Shaping a nanobody against a bacterial DUF6429 protein

A lone tyrosine sits in a loop of the target, a bacterial DUF6429 domain-containing protein, beside helices that present leucines, lysines and glutamates. The binder is a nanobody that meets this site with its loops CDR1, CDR2 and CDR3. All structures and outcomes here are computed, not measured in experiments.

Target sequence: MDKTNPEKAVKELTMLLMYLTRFNGRGHLGSDLDMSWKGYDFDIISELDEEDYIRQGSRRSKSVVITDEGMKLSRELLAKYNILDWK

Starting nanobody: EVQLVESGGGLVQPGGSLTLSCAASGFSGRFGLMAWYRQAPGKKRELVAGITRSGSTKYMDSVKGRFTISRDNAKNSVYLQMNSLRAEDTAVYYCAANLFSVWSPGGDIDYWGQGTLVTVSS

Computed backbone of the complex, before any changes:
Amino acid sequence: MDKTNPEKAVKELTMLLMYLTRFNGRGHLGSDLDMSWKGYDFDIISELDEEDYIRQGSRRSKSVVITDEGMKLSRELLAKYNILDWK
Amino acid sequence: EVQLVESGGGLVQPGGSLTLSCAASGFSGRFGLMAWYRQAPGKKRELVAGITRSGSTKYMDSVKGRFTISRDNAKNSVYLQMNSLRAEDTAVYYCAANLFSVWSPGGDIDYWGQGTLVTVSS
């Protein structure tokens, strides 16, 4: 069984928590957005944003958008951590 | 599940060239970092070259000017063009990929390929 560095694991598990607790929002032009609350470590949120896995709005917003790339990453993380996706 | 499969290894004379290819399957996103490592018998595996999703590259000093890394983000493929090959380049070459585009603490790699042998011999 491979072991993940704790710092890496915290970042991966943060992304995975955001995915698992995501909710629907409405974007510009009425599109459905995958969204998460952003009550996590600020540095991790910034790194996920820089990687284009999430997209922050204003600094005062309490939520973020999970991008298409973030959704793909999260599904891979489900497999890595042996977690079933929602039905 | 993610699989990385290398190809293009073989026997080549000193001064020759080879192109290594690596194809990824089982991940629908784009890896943040793809890289080539190599390991000679009895030695530690070492970074040869890496390339981020945005195209930023790194090379070990002994291969600068001789090796070129490139990637195709749409295919999640990474390539290593090796020119002016030397006997000391003889090793098993491994494809590597990380989900994030920055080096993680400790240099951890998320996925490894099985390796392809490159032998440089007269």

Numbering runs sequentially along each chain, without an antibody scheme. Each variant is made from, and compared with, the current lead, which is initially the starting nanobody.

What does G to K at position 26 do, where the CDR1 glycine only grazes target E76? Predicted affinity decreases, and the glycine stays. The variant has no reliable placement on the target, so contacts cannot explain the loss.

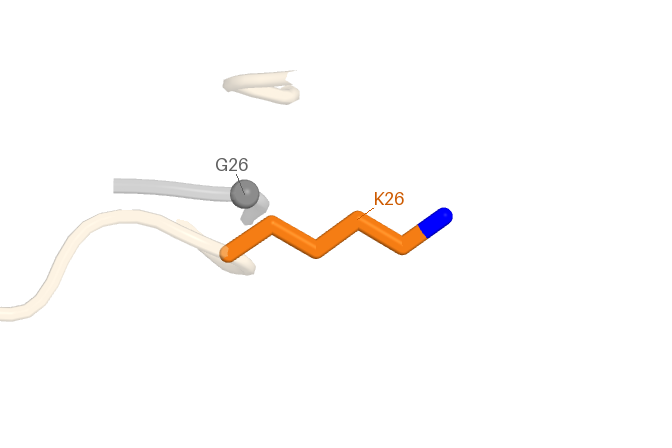
G to K at position 26, with no target residue near enough to draw; close-ups show old side chains in gray, new ones in orange and target residues in blue. Here and below, any dashes link polar atoms that lie close in one sampled model; the text goes by what most predictions agree on, which may be fewer bonds.

S101 in CDR3 hydrogen-bonds to target E51 through both backbone and side chain. How does S to D at position 101 fare? It is predicted to be neutral and is not kept. The aspartate finds no steady partner and some polar contacts elsewhere disappear, but new ones, including binder N98 with target K8, may compensate.

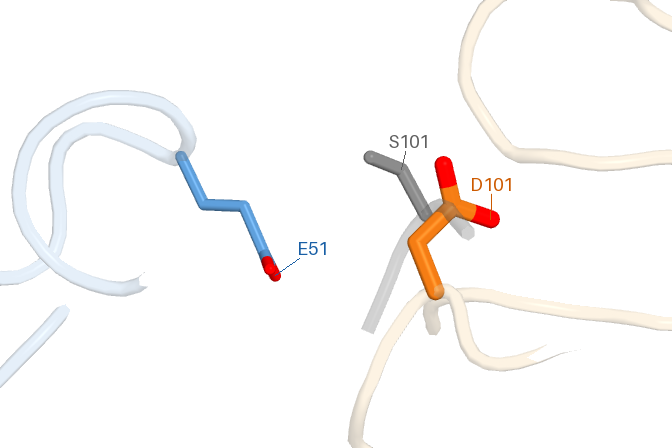
S to D at position 101, with target E51.

What follows from pairing R to K at position 53 with I to N at position 109? The CDR2 arginine bonds to target E51 and Y53, while the CDR3 isoleucine brushes target K8. This variant is predicted to bind more tightly and becomes the current lead. Lysine keeps the salt bridge and hydrogen bonds and also rests against E51, whereas asparagine makes no steady contact. Neither substitution can be credited alone.

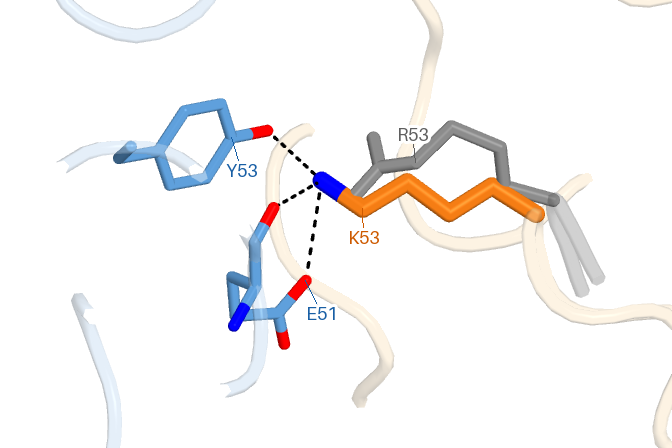
R to K at position 53, with target E51 and Y53.

In CDR1, R30 now forms salt bridges with target D52 and E69. What happens with R to I at position 30? The substitution is predicted to be deleterious and is set aside. Isoleucine still lies against E69 and keeps a backbone hydrogen bond to it, but cannot pair with either charge. That probably costs the design, as may the loss of the salt bridge from binder K53 to target E51.

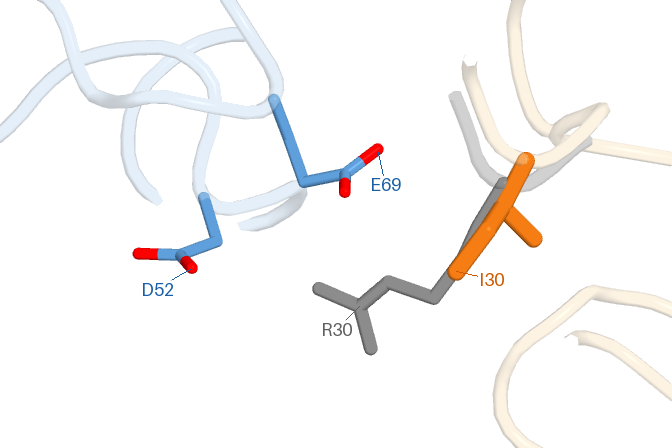
R to I at position 30, with target D52 and E69.

How about K to W at position 53, where the lysine engages target E51 and Y53? Predicted affinity decreases sharply, so lysine remains. No dependable binding arrangement emerges. This acidic spot plausibly suits a flexible, positive side chain better than a bulky, neutral ring system.

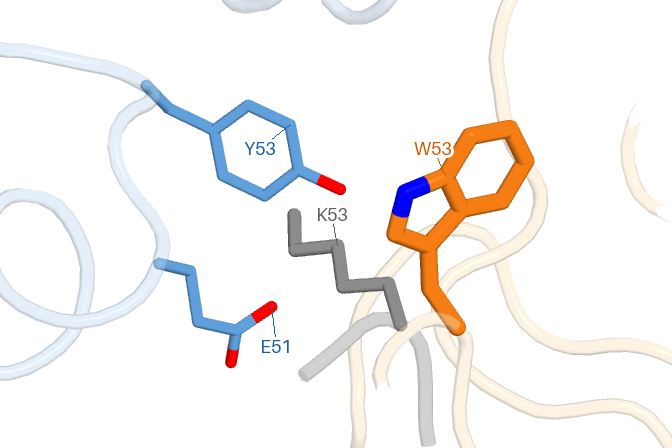
K to W at position 53, with target E51 and Y53.

G29 in CDR1 makes only glancing contact with target E69 and K72. What does G to K at position 29 bring? The variant is predicted to bind far more weakly and is dropped. Its placement is uncertain, but lysine may crowd the target helix or disturb a loop shape that needs glycine.

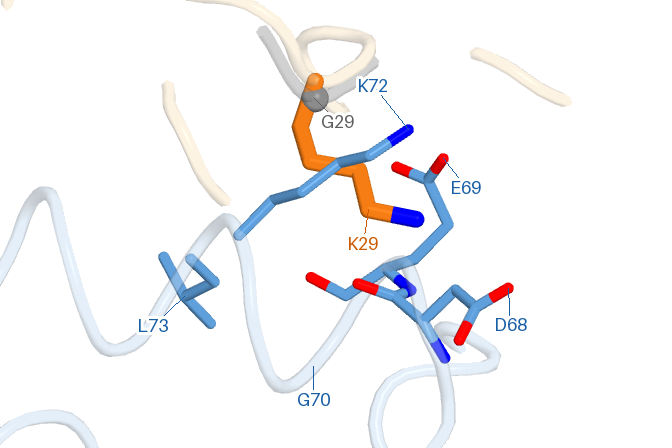
G to K at position 29, laid onto the earlier pose, with target D68, E69, G70, K72 and L73.

What comes of F to V at position 100, where the CDR3 ring lies against target K11, L48, E51, Y53 and L73? Predicted affinity increases, and this becomes the current lead. Valine nestles among target K8, K11, E12 and L73, while binder N98 gains target K8 and binder L99 reaches target L77. Some contacts with target E51, Y53 and E69 are lost. The smaller side chain seems to let CDR3 settle toward the helices.

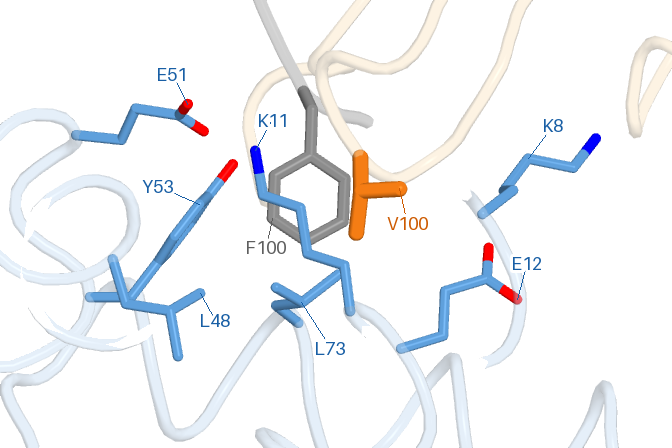
F to V at position 100, with target K8, K11, E12, L48, E51, Y53 and L73.

Binder N109 now just skims target K8. Does N to A at position 109 matter? The variant is predicted to bind more weakly, so asparagine stays. Alanine skims K8 too, and other CDR3 residues even gain contacts, which leaves the result unexplained.

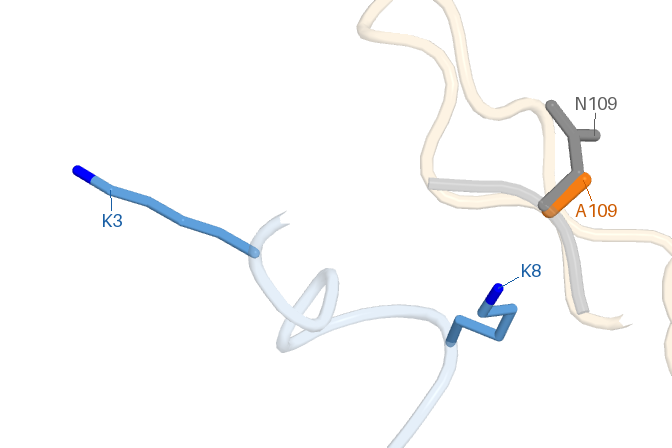
N to A at position 109, with target K3 and K8.

With binder V100 in place, how does G to K at position 29 fare, the glycine still lightly touching target E69 and K72? Predicted affinity again decreases steeply, and glycine is retained. The variant cannot be placed with confidence, suggesting that the constraint on CDR1 survives the change in CDR3.

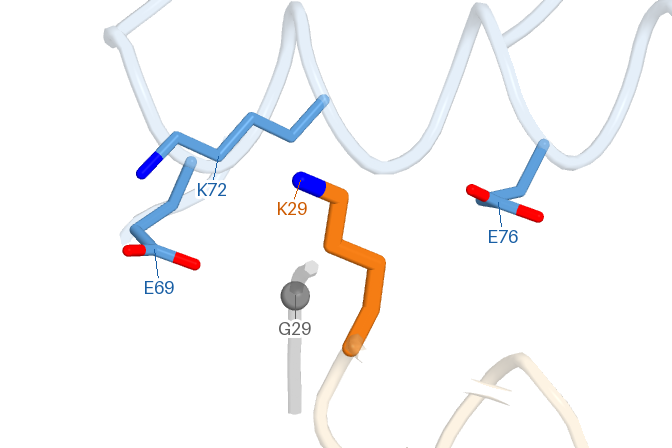
G to K at position 29, with target E69, K72 and E76.

D110 in CDR3 forms salt bridges with target K8 and K80, but sits near the like charge of target E12. What is the effect of D to S at position 110? It is predicted to be strongly deleterious and is not carried forward. No convincing complex results. Pairing with the lysines probably outweighs any repulsion from E12.

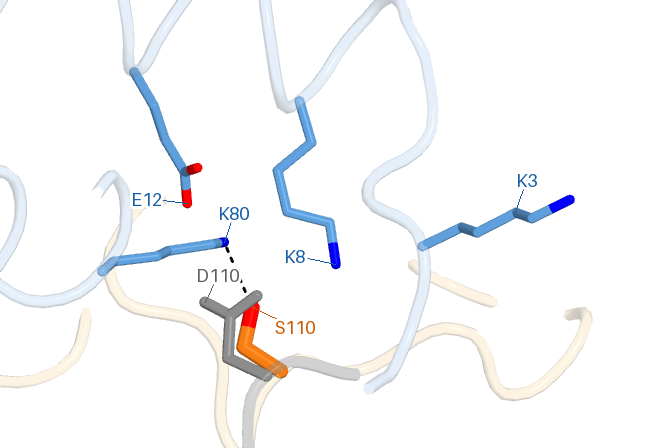
D to S at position 110, with target K3, K8, E12 and K80.

What about L to P at position 99, where the CDR3 leucine presses against target L73, E76 and L77? The variant is predicted to bind much more weakly, and leucine stays. The binding geometry is unresolved, but proline likely gives up hydrophobic contact while restricting the loop's backbone.

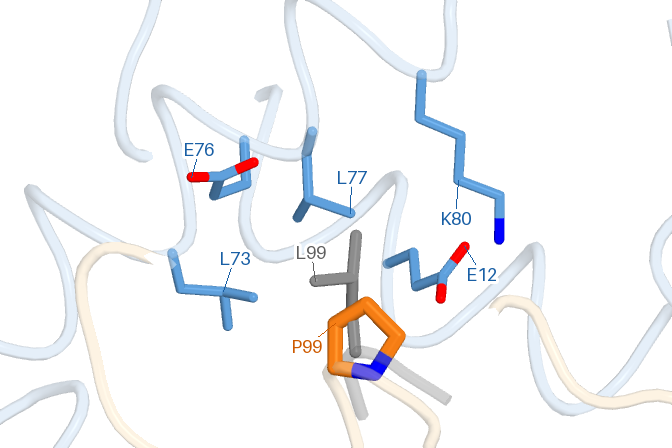
L to P at position 99, with target E12, L73, E76, L77 and K80.

V102 in CDR3 leans on target E7 and K8. How does this mix of charges receive V to E at position 102? Predicted affinity decreases, leaving the current lead unchanged. Glutamate forms a salt bridge with target K11 but also approaches target E7 and E47, whose repulsion may outweigh the gain.

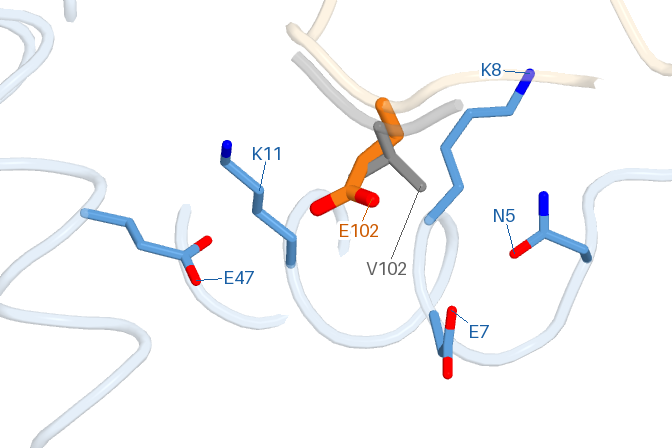
V to E at position 102, with target N5, E7, K8, K11 and E47.

In the current lead, R30 only brushes target Y53 and E69. What does R to I at position 30 do in this setting? It is predicted to be beneficial, and the variant takes over as the current lead. Isoleucine touches the same residues just as lightly, while binder D108 gains a salt bridge with target K8, so the benefit may be indirect. The arginine has no salt bridges to lose here, which plausibly explains why the same substitution ranks differently.

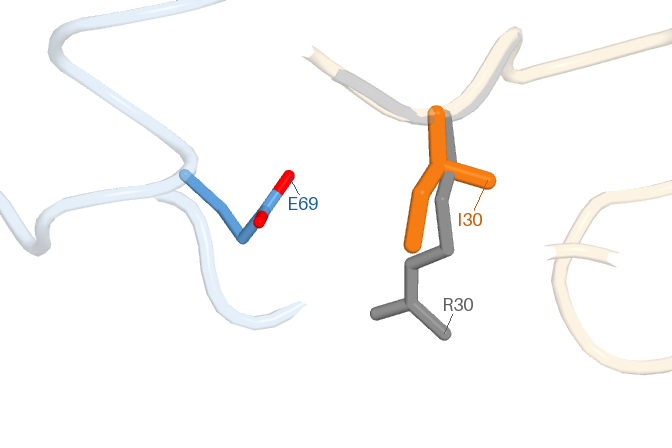
R to I at position 30, with target E69.

What happens when G to K at position 29 accompanies Y to H at position 111? The glycine grazes target E69 and K72, and the CDR3 tyrosine hydrogen-bonds to target E76. The pair is predicted to bind far more weakly and is discarded. No trustworthy pose is found. Because the lysine alone is so costly in other variants, little can be inferred about histidine.

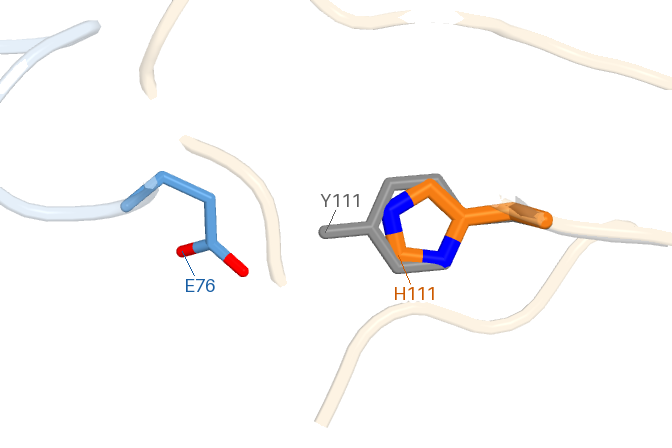
Y to H at position 111, laid onto the earlier pose, with target E76.

Binder N98 hydrogen-bonds to target K8, and binder V100 sits among target K8, K11, E12 and L73. How do N to E at position 98 and V to K at position 100 fare together? Predicted affinity decreases greatly, and neither is kept. The nanobody adopts a different pose, in which glutamate lacks a steady partner and lysine pairs with target D49, alongside D52 and R55. Charges may fit poorly in this closely packed stretch, though the two effects cannot be separated.

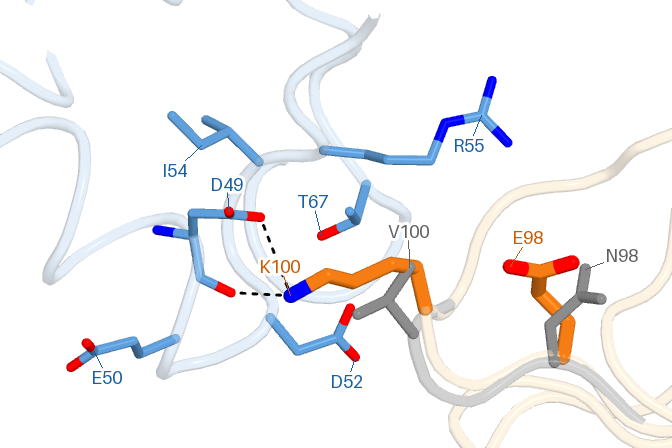
N to E at position 98 and V to K at position 100, with the old binder laid onto the new pose near target D49, D52 and R55.

What results from G to M at position 32, where the CDR1 glycine lies just within reach of target Y53? The substitution is predicted to be highly deleterious, so glycine remains. The model settles on no clear arrangement, perhaps because a long side chain lacks room here.

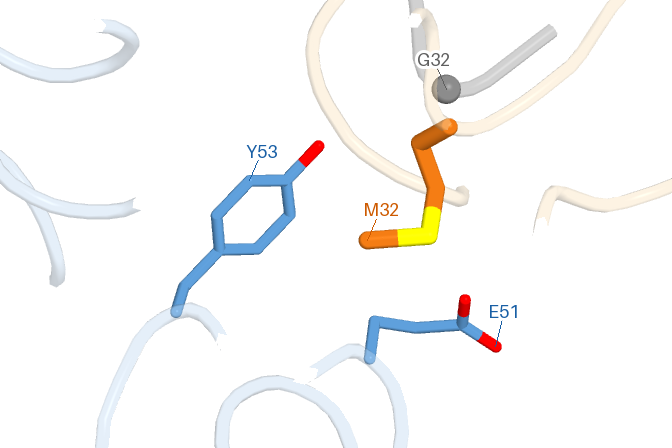
G to M at position 32, with target E51 and Y53.

The best design overall carries R to I at position 30, R to K at position 53, F to V at position 100 and I to N at position 109. It is predicted to bind far more tightly than the start, with moderate confidence in its modelled interface.

Its sequence: EVQLVESGGGLVQPGGSLTLSCAASGFSGIFGLMAWYRQAPGKKRELVAGITKSGSTKYMDSVKGRFTISRDNAKNSVYLQMNSLRAEDTAVYYCAANLVSVWSPGGDNDYWGQGTLVTVSS

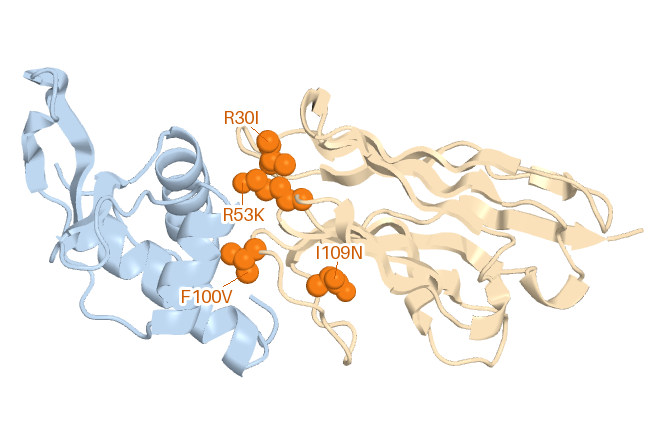
The final complex, with the target pale blue, the binder pale orange and side chains that differ from the start as orange spheres.

The predictions favor an interface carried mainly by CDR3. Its center wants aliphatic side chains: leucine at 99 against target L73 and L77, valine in preference to phenylalanine at 100, and valine at 102 against target E7 and K8. Around them, the binder's acidic D108 and D110 pair with target K8, and D110 also with target K80, while binder N98 and Y111 hydrogen-bond to target K8 and E76 respectively. From the other loops, aromatic F27 covers target L73 and E76, and flexible K53 reaches the backbone of target E51.

The predictions also favor keeping the binder's glycines at 26, 29 and 32 and its asparagine at 109, and avoiding tryptophan at 53, proline at 99, glutamate at 102 and loss of the charge at 110. At position 30, they prefer arginine while it forms salt bridges and isoleucine once those are gone.